# Side-chain preferences of a minibinder against a Rhodococcus DUF3558 protein

The surface covered by the binder was a face of β-strands bordered by loops, on a DUF3558 domain-containing protein from an unclassified Rhodococcus. Aromatic, aliphatic and hydroxyl-bearing side chains lay among charged ones on the strands, and the loops carried several acidic residues. All structures and changes in binding were predicted by computation, not measured in the laboratory.

Target sequence, possibly a single domain of the protein: MLTGGCSTGVAGTPVAELWDPCTIPSEAIEAAGVDPTVVDVRSVGLEDNKWRYCTFRQDWFYLTVLSTGNSLDEIRSSQNARQIVDWPIEGRTAISYFEENATTGLSCFTSFEVAQGAVEFEVSRAGDARSTGDACELSRSIADALNHAVPQ

Starting sequence of the 88-residue minibinder: QPLVEQKGNRLILNSPASKLTDEQKEEMRSNLREIIAGAEAVLEVNEEGNFVIRPEGDDDDEDAKLKLSKSQQLRAIYPVIYYRELAQ

Folding the sequences together gives this model.
Amino acid sequence: MLTGGCSTGVAGTPVAELWDPCTIPSEAIEAAGVDPTVVDVRSVGLEDNKWRYCTFRQDWFYLTVLSTGNSLDEIRSSQNARQIVDWPIEGRTAISYFEENATTGLSCFTSFEVAQGAVEFEVSRAGDARSTGDACELSRSIADALNHAVPQ
Amino acid sequence: QPLVEQKGNRLILNSPASKLTDEQKEEMRSNLREIIAGAEAVLEVNEEGNFVIRPEGDDDDEDAKLKLSKSQQLRAIYPVIYYRELAQ
Repeated sequence: MLTGGCSTGVAGTPVAELWDPCTIPSEAIEAAGVDPTVVDVRSVGLEDNKWRYCTFRQDWFYLTVLSTGNSLDEIRSSQNARQIVDWPIEGRTAISYFEENATTGLSCFTSFEVAQGAVEFEVSRAGDARSTGDACELSRSIADALNHAVPQ
Repeated sequence: QPLVEQKGNRLILNSPASKLTDEQKEEMRSNLREIIAGAEAVLEVNEEGNFVIRPEGDDDDEDAKLKLSKSQQLRAIYPVIYYRELAQ
């Protein structure tokens, strides 16, 4: 029954109608090697926030899964995205890339094309981590592991 | 109370700063400054002791727009989470 939700998925999808990444089952998050305790979820009330997200912490890194109405093409056009490559995931169009700031750290993303726009897996080193792995490899491997939990 | 709150053109980082040591506060300040480096933004502390990120320039320019990249916004949240956990 279609009873009043806007479900078009066209440009301008309201942030409240985006898929909620916090609905990924805890057991799937854990199977991907991440503590399933949700440590943050951003309110949809932030005026200039165009995404819905769920944040997890494991050892030296944070994982944030983001749902956005922005298309993969819009993400590719971002002036902050670096070393964009196609990421081979069965049944998906996806890219891997990172964003760097002027002086400090990287946010490594693996981004899936979905009907509503895109879903991204961001991995960042926690602020005072002494020992780290490869954040971009983690982003890609976590995205691979969670592919089945993300809507088409 | 969300961990990060947008109020007008400011991001307020709702951290239990009153429970942090001076060394922890300075570490958080240094991390946040590095995260916003290169953006036209400045880091302040409000009367409640919370860090605030606002547009560079005159403090009373409410028309100025805060410009942070997606990664800068995400990375600003992570210190708030970390230091909240330390305060508990």

The starting design met the target mainly through its second helix, with additional contacts from Leu3 and Gln6 near its N-terminus. Each step altered the baseline, meaning the best design up to that point, and was judged against it.

## The edges of the interface

The first step, Ile81Met in the binder's second helix, reduced predicted binding. Isoleucine had rested against Val39, Asp40 and Tyr62 of the target, whereas methionine met Val41, Thr55 and Tyr62, and the binder shifted. In the new position, binder Glu85 formed a salt bridge with target Arg57, but binder Ser71 lost its backbone hydrogen bond to target Glu99. The longer, unbranched side chain may have displaced the helix at a cost that the new contacts did not repay. Ile81 was retained.

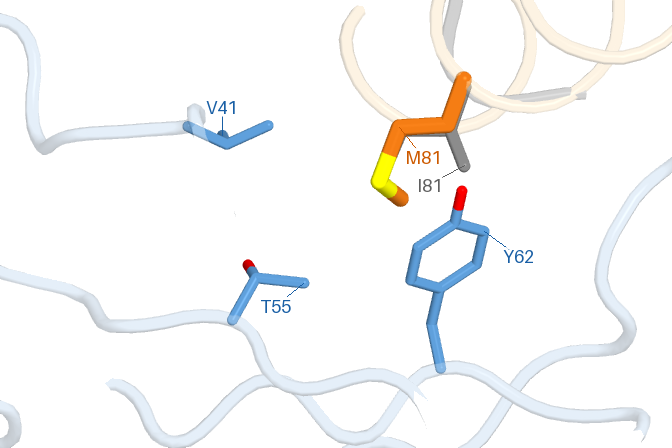
Ile81Met is shown near target Val41, Thr55 and Tyr62, with the old binder laid onto the new pose, the old side chain in gray, the new one in orange and target residues in blue. In every panel, a dashed line is a polar contact in that particular model; only those that persist from model to model count as bonds in the text.

With Gln6Trp/Ser69Thr, in the binder's first strand and the loop before its second helix, computed binding went up. Tryptophan lay against target Leu46, as glutamine had, but offered it a broader nonpolar face. Ser69 had only grazed target Asn80 and Glu99, while threonine, which adds a methyl group beside the hydroxyl, packed against Asn80 and hydrogen-bonded to Glu99. Either change could have been responsible, since neither was tested alone. Both entered the baseline.

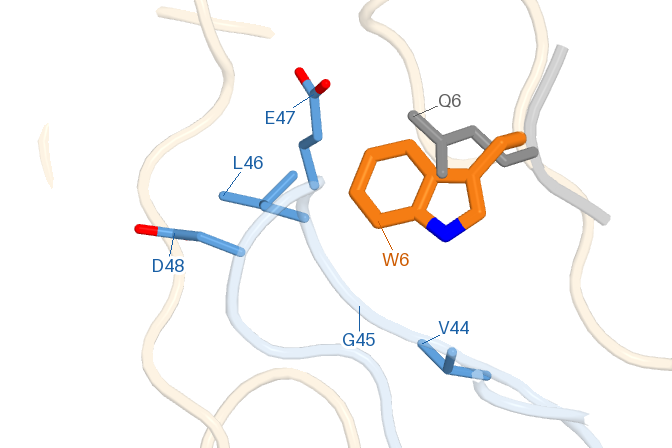
Gln6Trp is shown beside the target segment from Val44 to Asp48.

## The second helix and the strand face

Lys70Glu, at the start of the binder's second helix, scored far below the baseline. The lysine had lain against target Trp51, Leu66 and Phe109, forming a hydrogen bond to Tyr97 and a salt bridge with Glu120. This site suited both parts of a lysine, with nonpolar walls for its methylene groups and polar partners for its ammonium tip. Glutamate would have brought a negative charge toward Glu120, and the variant could not be placed reliably on the target.

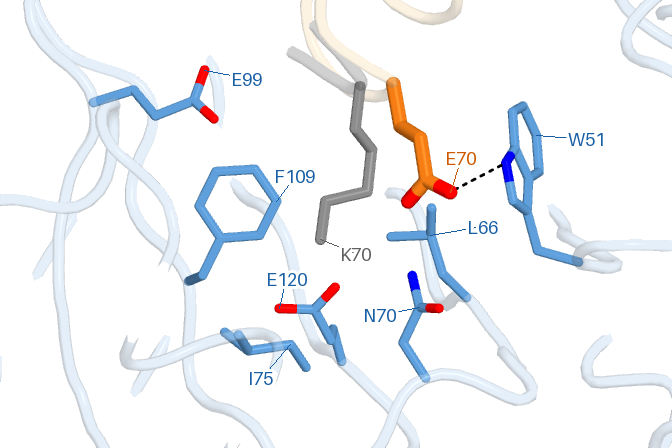
Lys70Glu is shown with target residues including Trp51, Phe109 and Glu120.

Computed binding also went down sharply with Lys70Gln, and the binder's position was again uncertain. Glutamine is neutral and can donate hydrogen bonds, but it is shorter than lysine and cannot form a salt bridge. Repulsion from target Glu120 was therefore unlikely to be the whole explanation for the glutamate result, as losing the lysine appeared costly in itself. Neither replacement was kept.

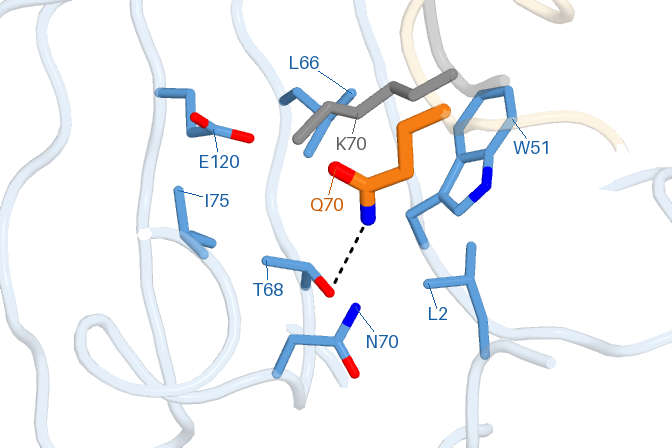
Lys70Gln is drawn with target residues including Trp51, Leu66 and Glu120.

One position along the helix, Ser71Tyr was predicted to be very harmful. The serine had fitted against target Glu99 and Phe109, with a backbone hydrogen bond to Glu99. Tyrosine has the same backbone, so its large ring was the likely difficulty, perhaps preventing such a close approach. No dependable bound arrangement emerged to confirm this, and the serine stayed.

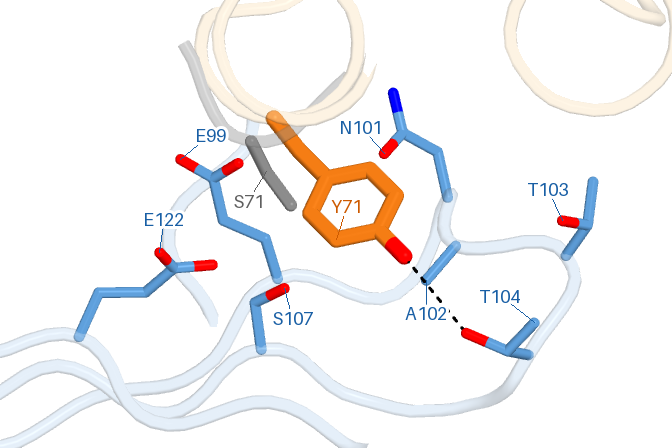
Ser71Tyr is shown with target residues including Glu99, Asn101 and Ser107.

Val4Asp/Lys70Tyr, which paired a change in the binder's first strand with one in its second helix, greatly reduced predicted binding. Val4 had made only glancing contact with target Arg42, whereas Lys70 had been closely engaged. Tyrosine might complement the target's aromatic Trp51 and Phe109, but it is rigid and offers Glu120 no countercharge. The variant had no well-defined placement and was discarded. The earlier steps made the loss of Lys70 a sufficient explanation, although a cost from Asp4 could not be excluded.

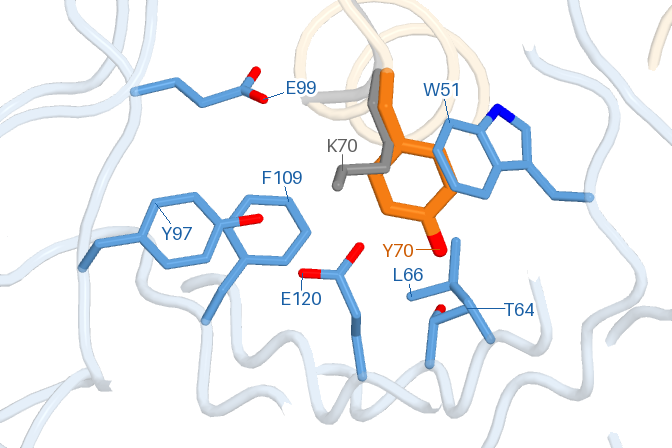
Lys70Tyr is shown near target Trp51, Tyr97, Phe109 and Glu120, with the variant superimposed on the earlier design's pose.

A binder carrying Leu74Ser, one helical turn beyond Lys70, was predicted to bind more weakly. Leucine had covered target Leu66, Phe109 and Glu122, and serine exchanged this packing for a hydrogen bond to Glu122. Binder Tyr78 meanwhile lost its own hydrogen bond to Glu122, and binder Arg75 lost its bond to the backbone of target Asn101. A small polar group was apparently a poor substitute for nonpolar bulk on this patch, and Leu74 was retained.

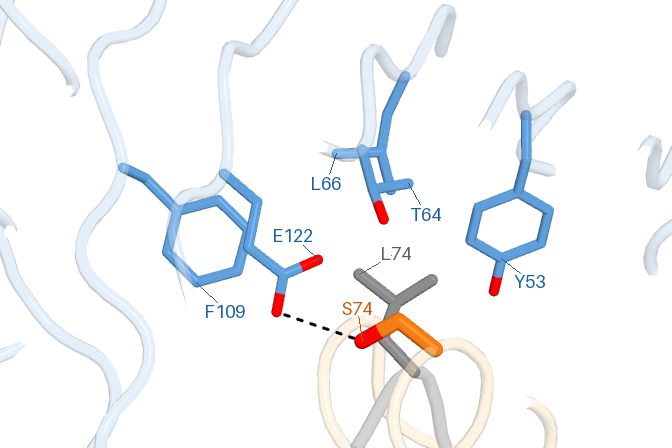
Leu74Ser is shown among target Tyr53, Thr64, Leu66, Phe109 and Glu122.

Lys70Met brought a large fall in computed binding and was set aside. Methionine resembles the flexible, nonpolar stem of lysine and could in principle have lain against target Trp51, Leu66 and Phe109, yet the prediction gave no trustworthy complex. Taken with the glutamine variant, this suggested that neither a nonpolar chain nor a neutral polar tip sufficed, and that the charge reaching target Glu120 mattered.

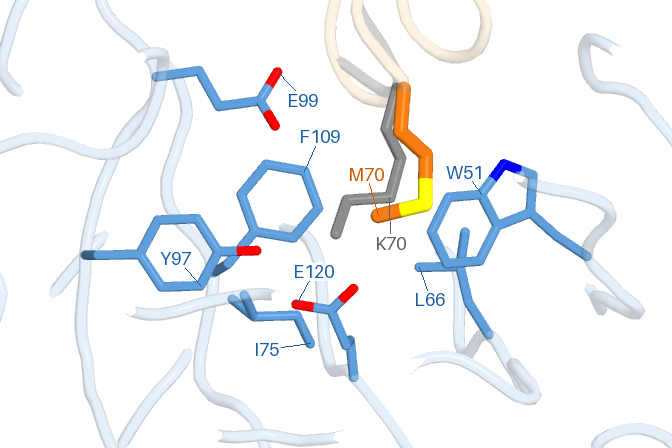
Lys70Met is overlaid on the earlier design's pose, near target Trp51, Leu66, Tyr97, Phe109 and Glu120.

The double change Gln72Glu/Leu74Gly, within the second helix, scored far below the baseline. Gln72 had scarcely reached target Glu99 and Asn101, but a glutamate there would have added negative charge near Glu99. Glycine removed the side chain that had covered target Leu66 and Phe109, and it also tends to destabilize helices. The serine result made position 74 a plausible source of the loss, but the changes were not separated and the bound geometry was unresolved. Both were dropped.

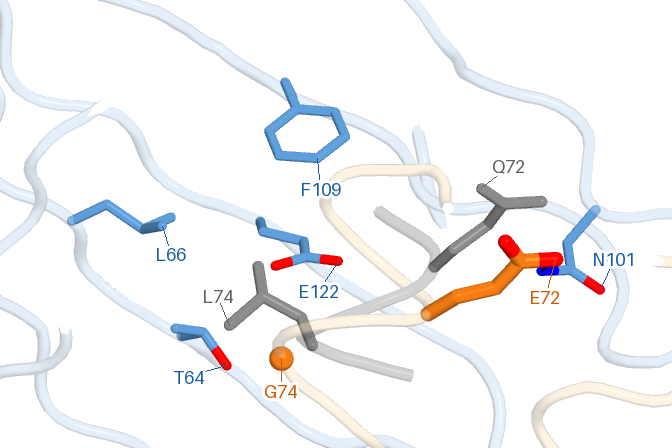
Gln72Glu/Leu74Gly is shown with target Thr64, Leu66, Asn101, Phe109 and Glu122.

## The target loop around Asn101

Predicted binding was greatly reduced by Arg75Ser, also in the second helix. Arginine had hydrogen-bonded to the backbone of target Asn101, a residue that the much shorter serine only brushed. Packing was also lost between binder Lys70 and target Leu66, and between binder Ser71 and target Phe109. The long arginine may therefore have helped to seat the neighbouring part of the helix, and it remained in the baseline.

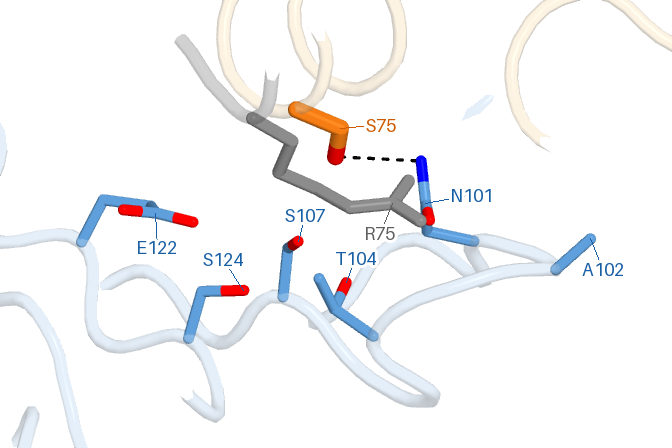
Arg75Ser is drawn with target residues including Asn101, Ser107 and Glu122.

Ser71Lys/Gln72Leu, at adjacent helical positions, was predicted to be strongly harmful. The close fit of Ser71 against target Glu99 and Phe109 gave way to a complex too uncertain to interpret. Although lysine might have paired with Glu99, the result resembled that of Ser71Tyr and was consistent with limited room at position 71. The share due to Leu72 was unknown, and neither change was carried forward.

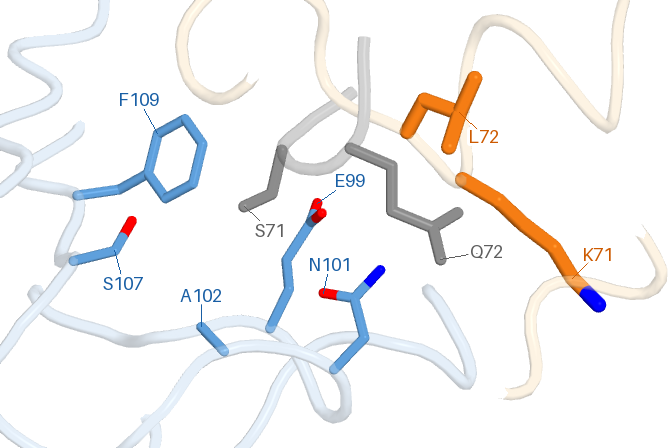
Ser71Lys/Gln72Leu is superimposed on the earlier design's pose, beside target Glu99, Asn101, Ala102, Ser107 and Phe109.

## The region around target Tyr62 and Gly127

Ile81Leu left predicted binding essentially unchanged. In the baseline, isoleucine packed against target Tyr62, and leucine kept that contact while also reaching Asp40. Elsewhere, binder Lys65 gained a salt bridge with target Glu47, and binder Leu3 lost contact with target Asp40. The site seemed to accept either branched aliphatic residue more readily than methionine. With no clear advantage to leucine, Ile81 stayed.

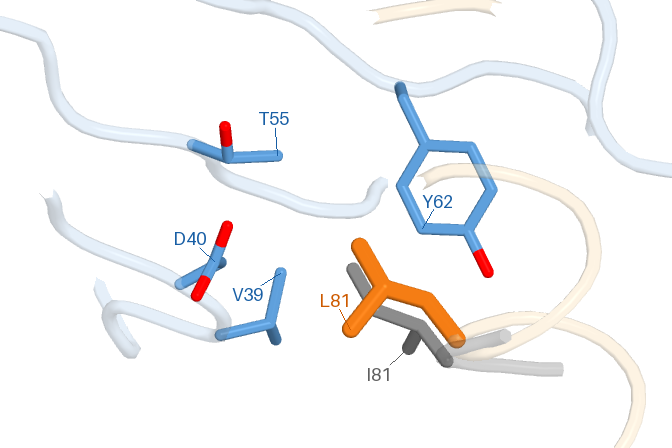
Ile81Leu is shown near target Val39, Asp40, Thr55 and Tyr62.

Asn31Gln, in the binder's first helix, improved predicted binding. Asparagine had made no consistent contact with the target, whereas glutamine, longer by a methylene group, settled against target Gly127. Glycine leaves its backbone accessible, and the extra reach probably let the first helix use this surface. Binder Lys70 also gained packing and a backbone hydrogen bond with target Glu99, so the benefit may not have been purely local. Gln31 joined Trp6 and Thr69 in the baseline.

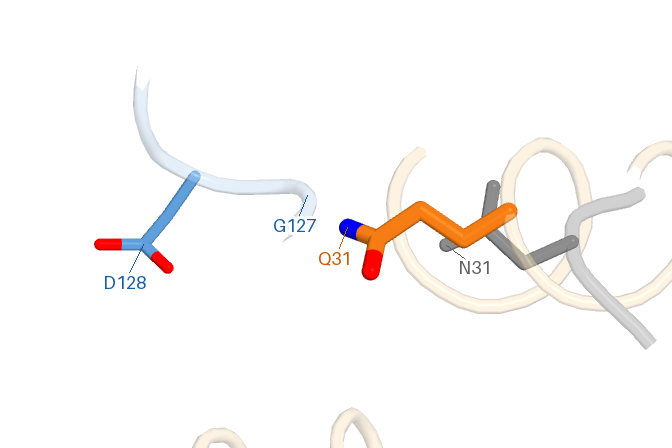
Asn31Gln is shown beside target Gly127 and Asp128.

## The flanks of the second helix

Computed binding went down with Arg75Lys. In this baseline, arginine made only light contacts, spread over target residues including Asn101, Ala102, Ser107, Glu122 and Ser124. Lysine packed more definitely against Asn101 and Ser107, but binder Thr69 lost contact with target Asn80, and binder Lys70 lost its newly gained interactions with target Glu99. Positive charge alone thus seemed unable to replace the reach and broad guanidinium group of arginine, which was kept.

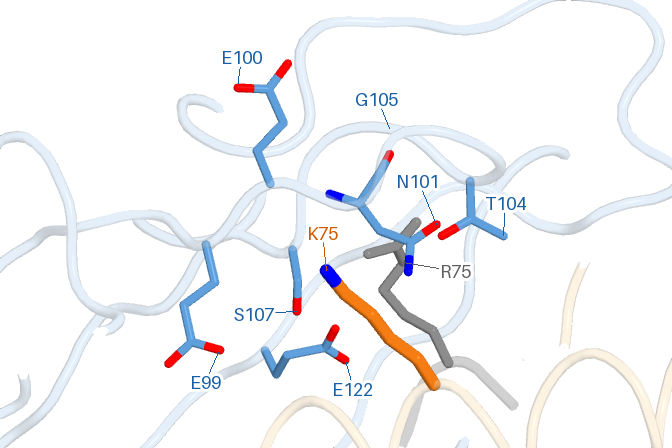
Arg75Lys is shown with target residues including Glu99, Asn101, Ser107 and Glu122.

On the opposite flank of the helix, Gln73Lys scored above the baseline. Glutamine had sat at the fringe of target Leu46, Glu47 and Trp51. Lysine lay against Leu46 and formed a salt bridge with Glu47, which suggested that its nonpolar stem and charged tip matched these adjacent loop residues. Nearby, binder Val4 gained packing against target Val44, while binder Trp6 lost its contact with Leu46. Lys73 was carried forward.

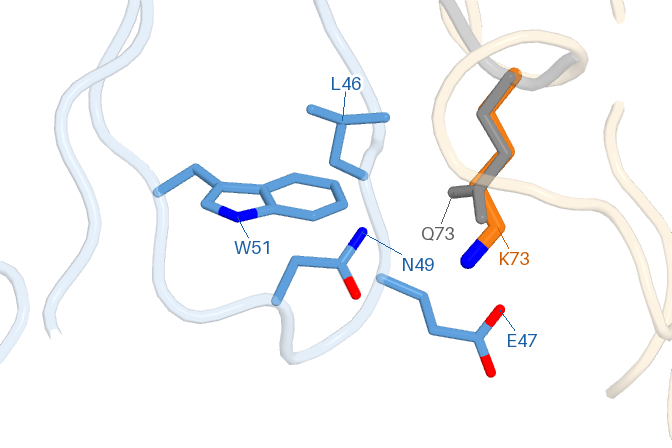
Gln73Lys is shown with target Leu46, Glu47, Asn49 and Trp51.

The Arg75Leu variant was predicted to bind more weakly than this baseline and was not kept. Like arginine, leucine touched the target only lightly, in its case at Leu106, Ser107, Ser124 and Arg125. The hydrogen bond from binder Ser71 to target Ser107 gave way to one with Glu99, and the salt bridge of binder Lys73 moved from target Glu47 to Asp48. A nonpolar side chain may have been ill suited to these largely polar surroundings, but the sparse direct contacts did not fully explain the preference for arginine.

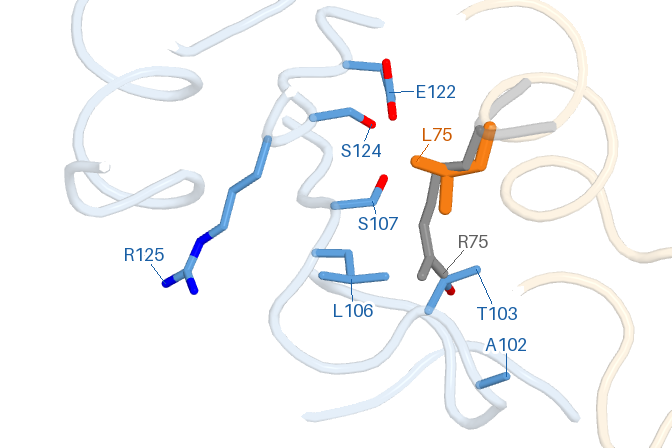
Arg75Leu is drawn with target residues including Leu106, Ser107, Ser124 and Arg125.

## The interface as a whole

The best design carried Gln6Trp/Asn31Gln/Ser69Thr/Gln73Lys. It was predicted to bind much more tightly than the starting design, and its interface was modelled with confidence.

Final sequence: QPLVEWKGNRLILNSPASKLTDEQKEEMRSQLREIIAGAEAVLEVNEEGNFVIRPEGDDDDEDAKLKLTKSQKLRAIYPVIYYRELAQ

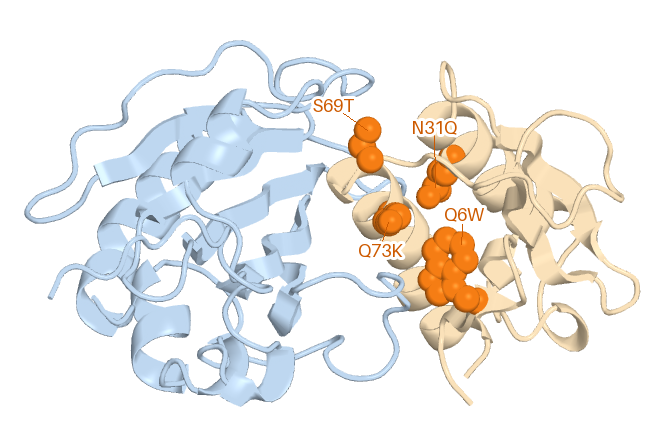
The whole final complex is shown with the target in pale blue, the binder in pale orange and the side chains that differ from the start as orange spheres.

The predictions favored a helix laid across the target's strands and anchored by binder Lys70, with its stem against target Trp51 and Phe109 and its tip engaging Tyr97 and Glu120. Alongside it, they favored a small serine at binder position 71, a leucine at 74 over target Leu66 and Phe109, an arginine at 75, and isoleucine or leucine at 81 against target Tyr62. Binder Tyr78 hydrogen-bonded to target Thr64 and Glu122, while binder Ile77 and Tyr82 rested on target Val44 and Asp128, respectively, but these positions were never varied.

The predicted gains came from the margins of this core: glutamine at binder position 31 reaching target Gly127, lysine at 73 pairing with target Glu47, and tryptophan at 6 together with threonine at 69, of which only the threonine kept clear contacts in the final model. The predictions argued against acidic or neutral residues at binder position 70, methionine at 81, and shorter side chains at 75, even a positively charged one. They likewise disfavored adding bulk at 71 or removing nonpolar bulk from 74.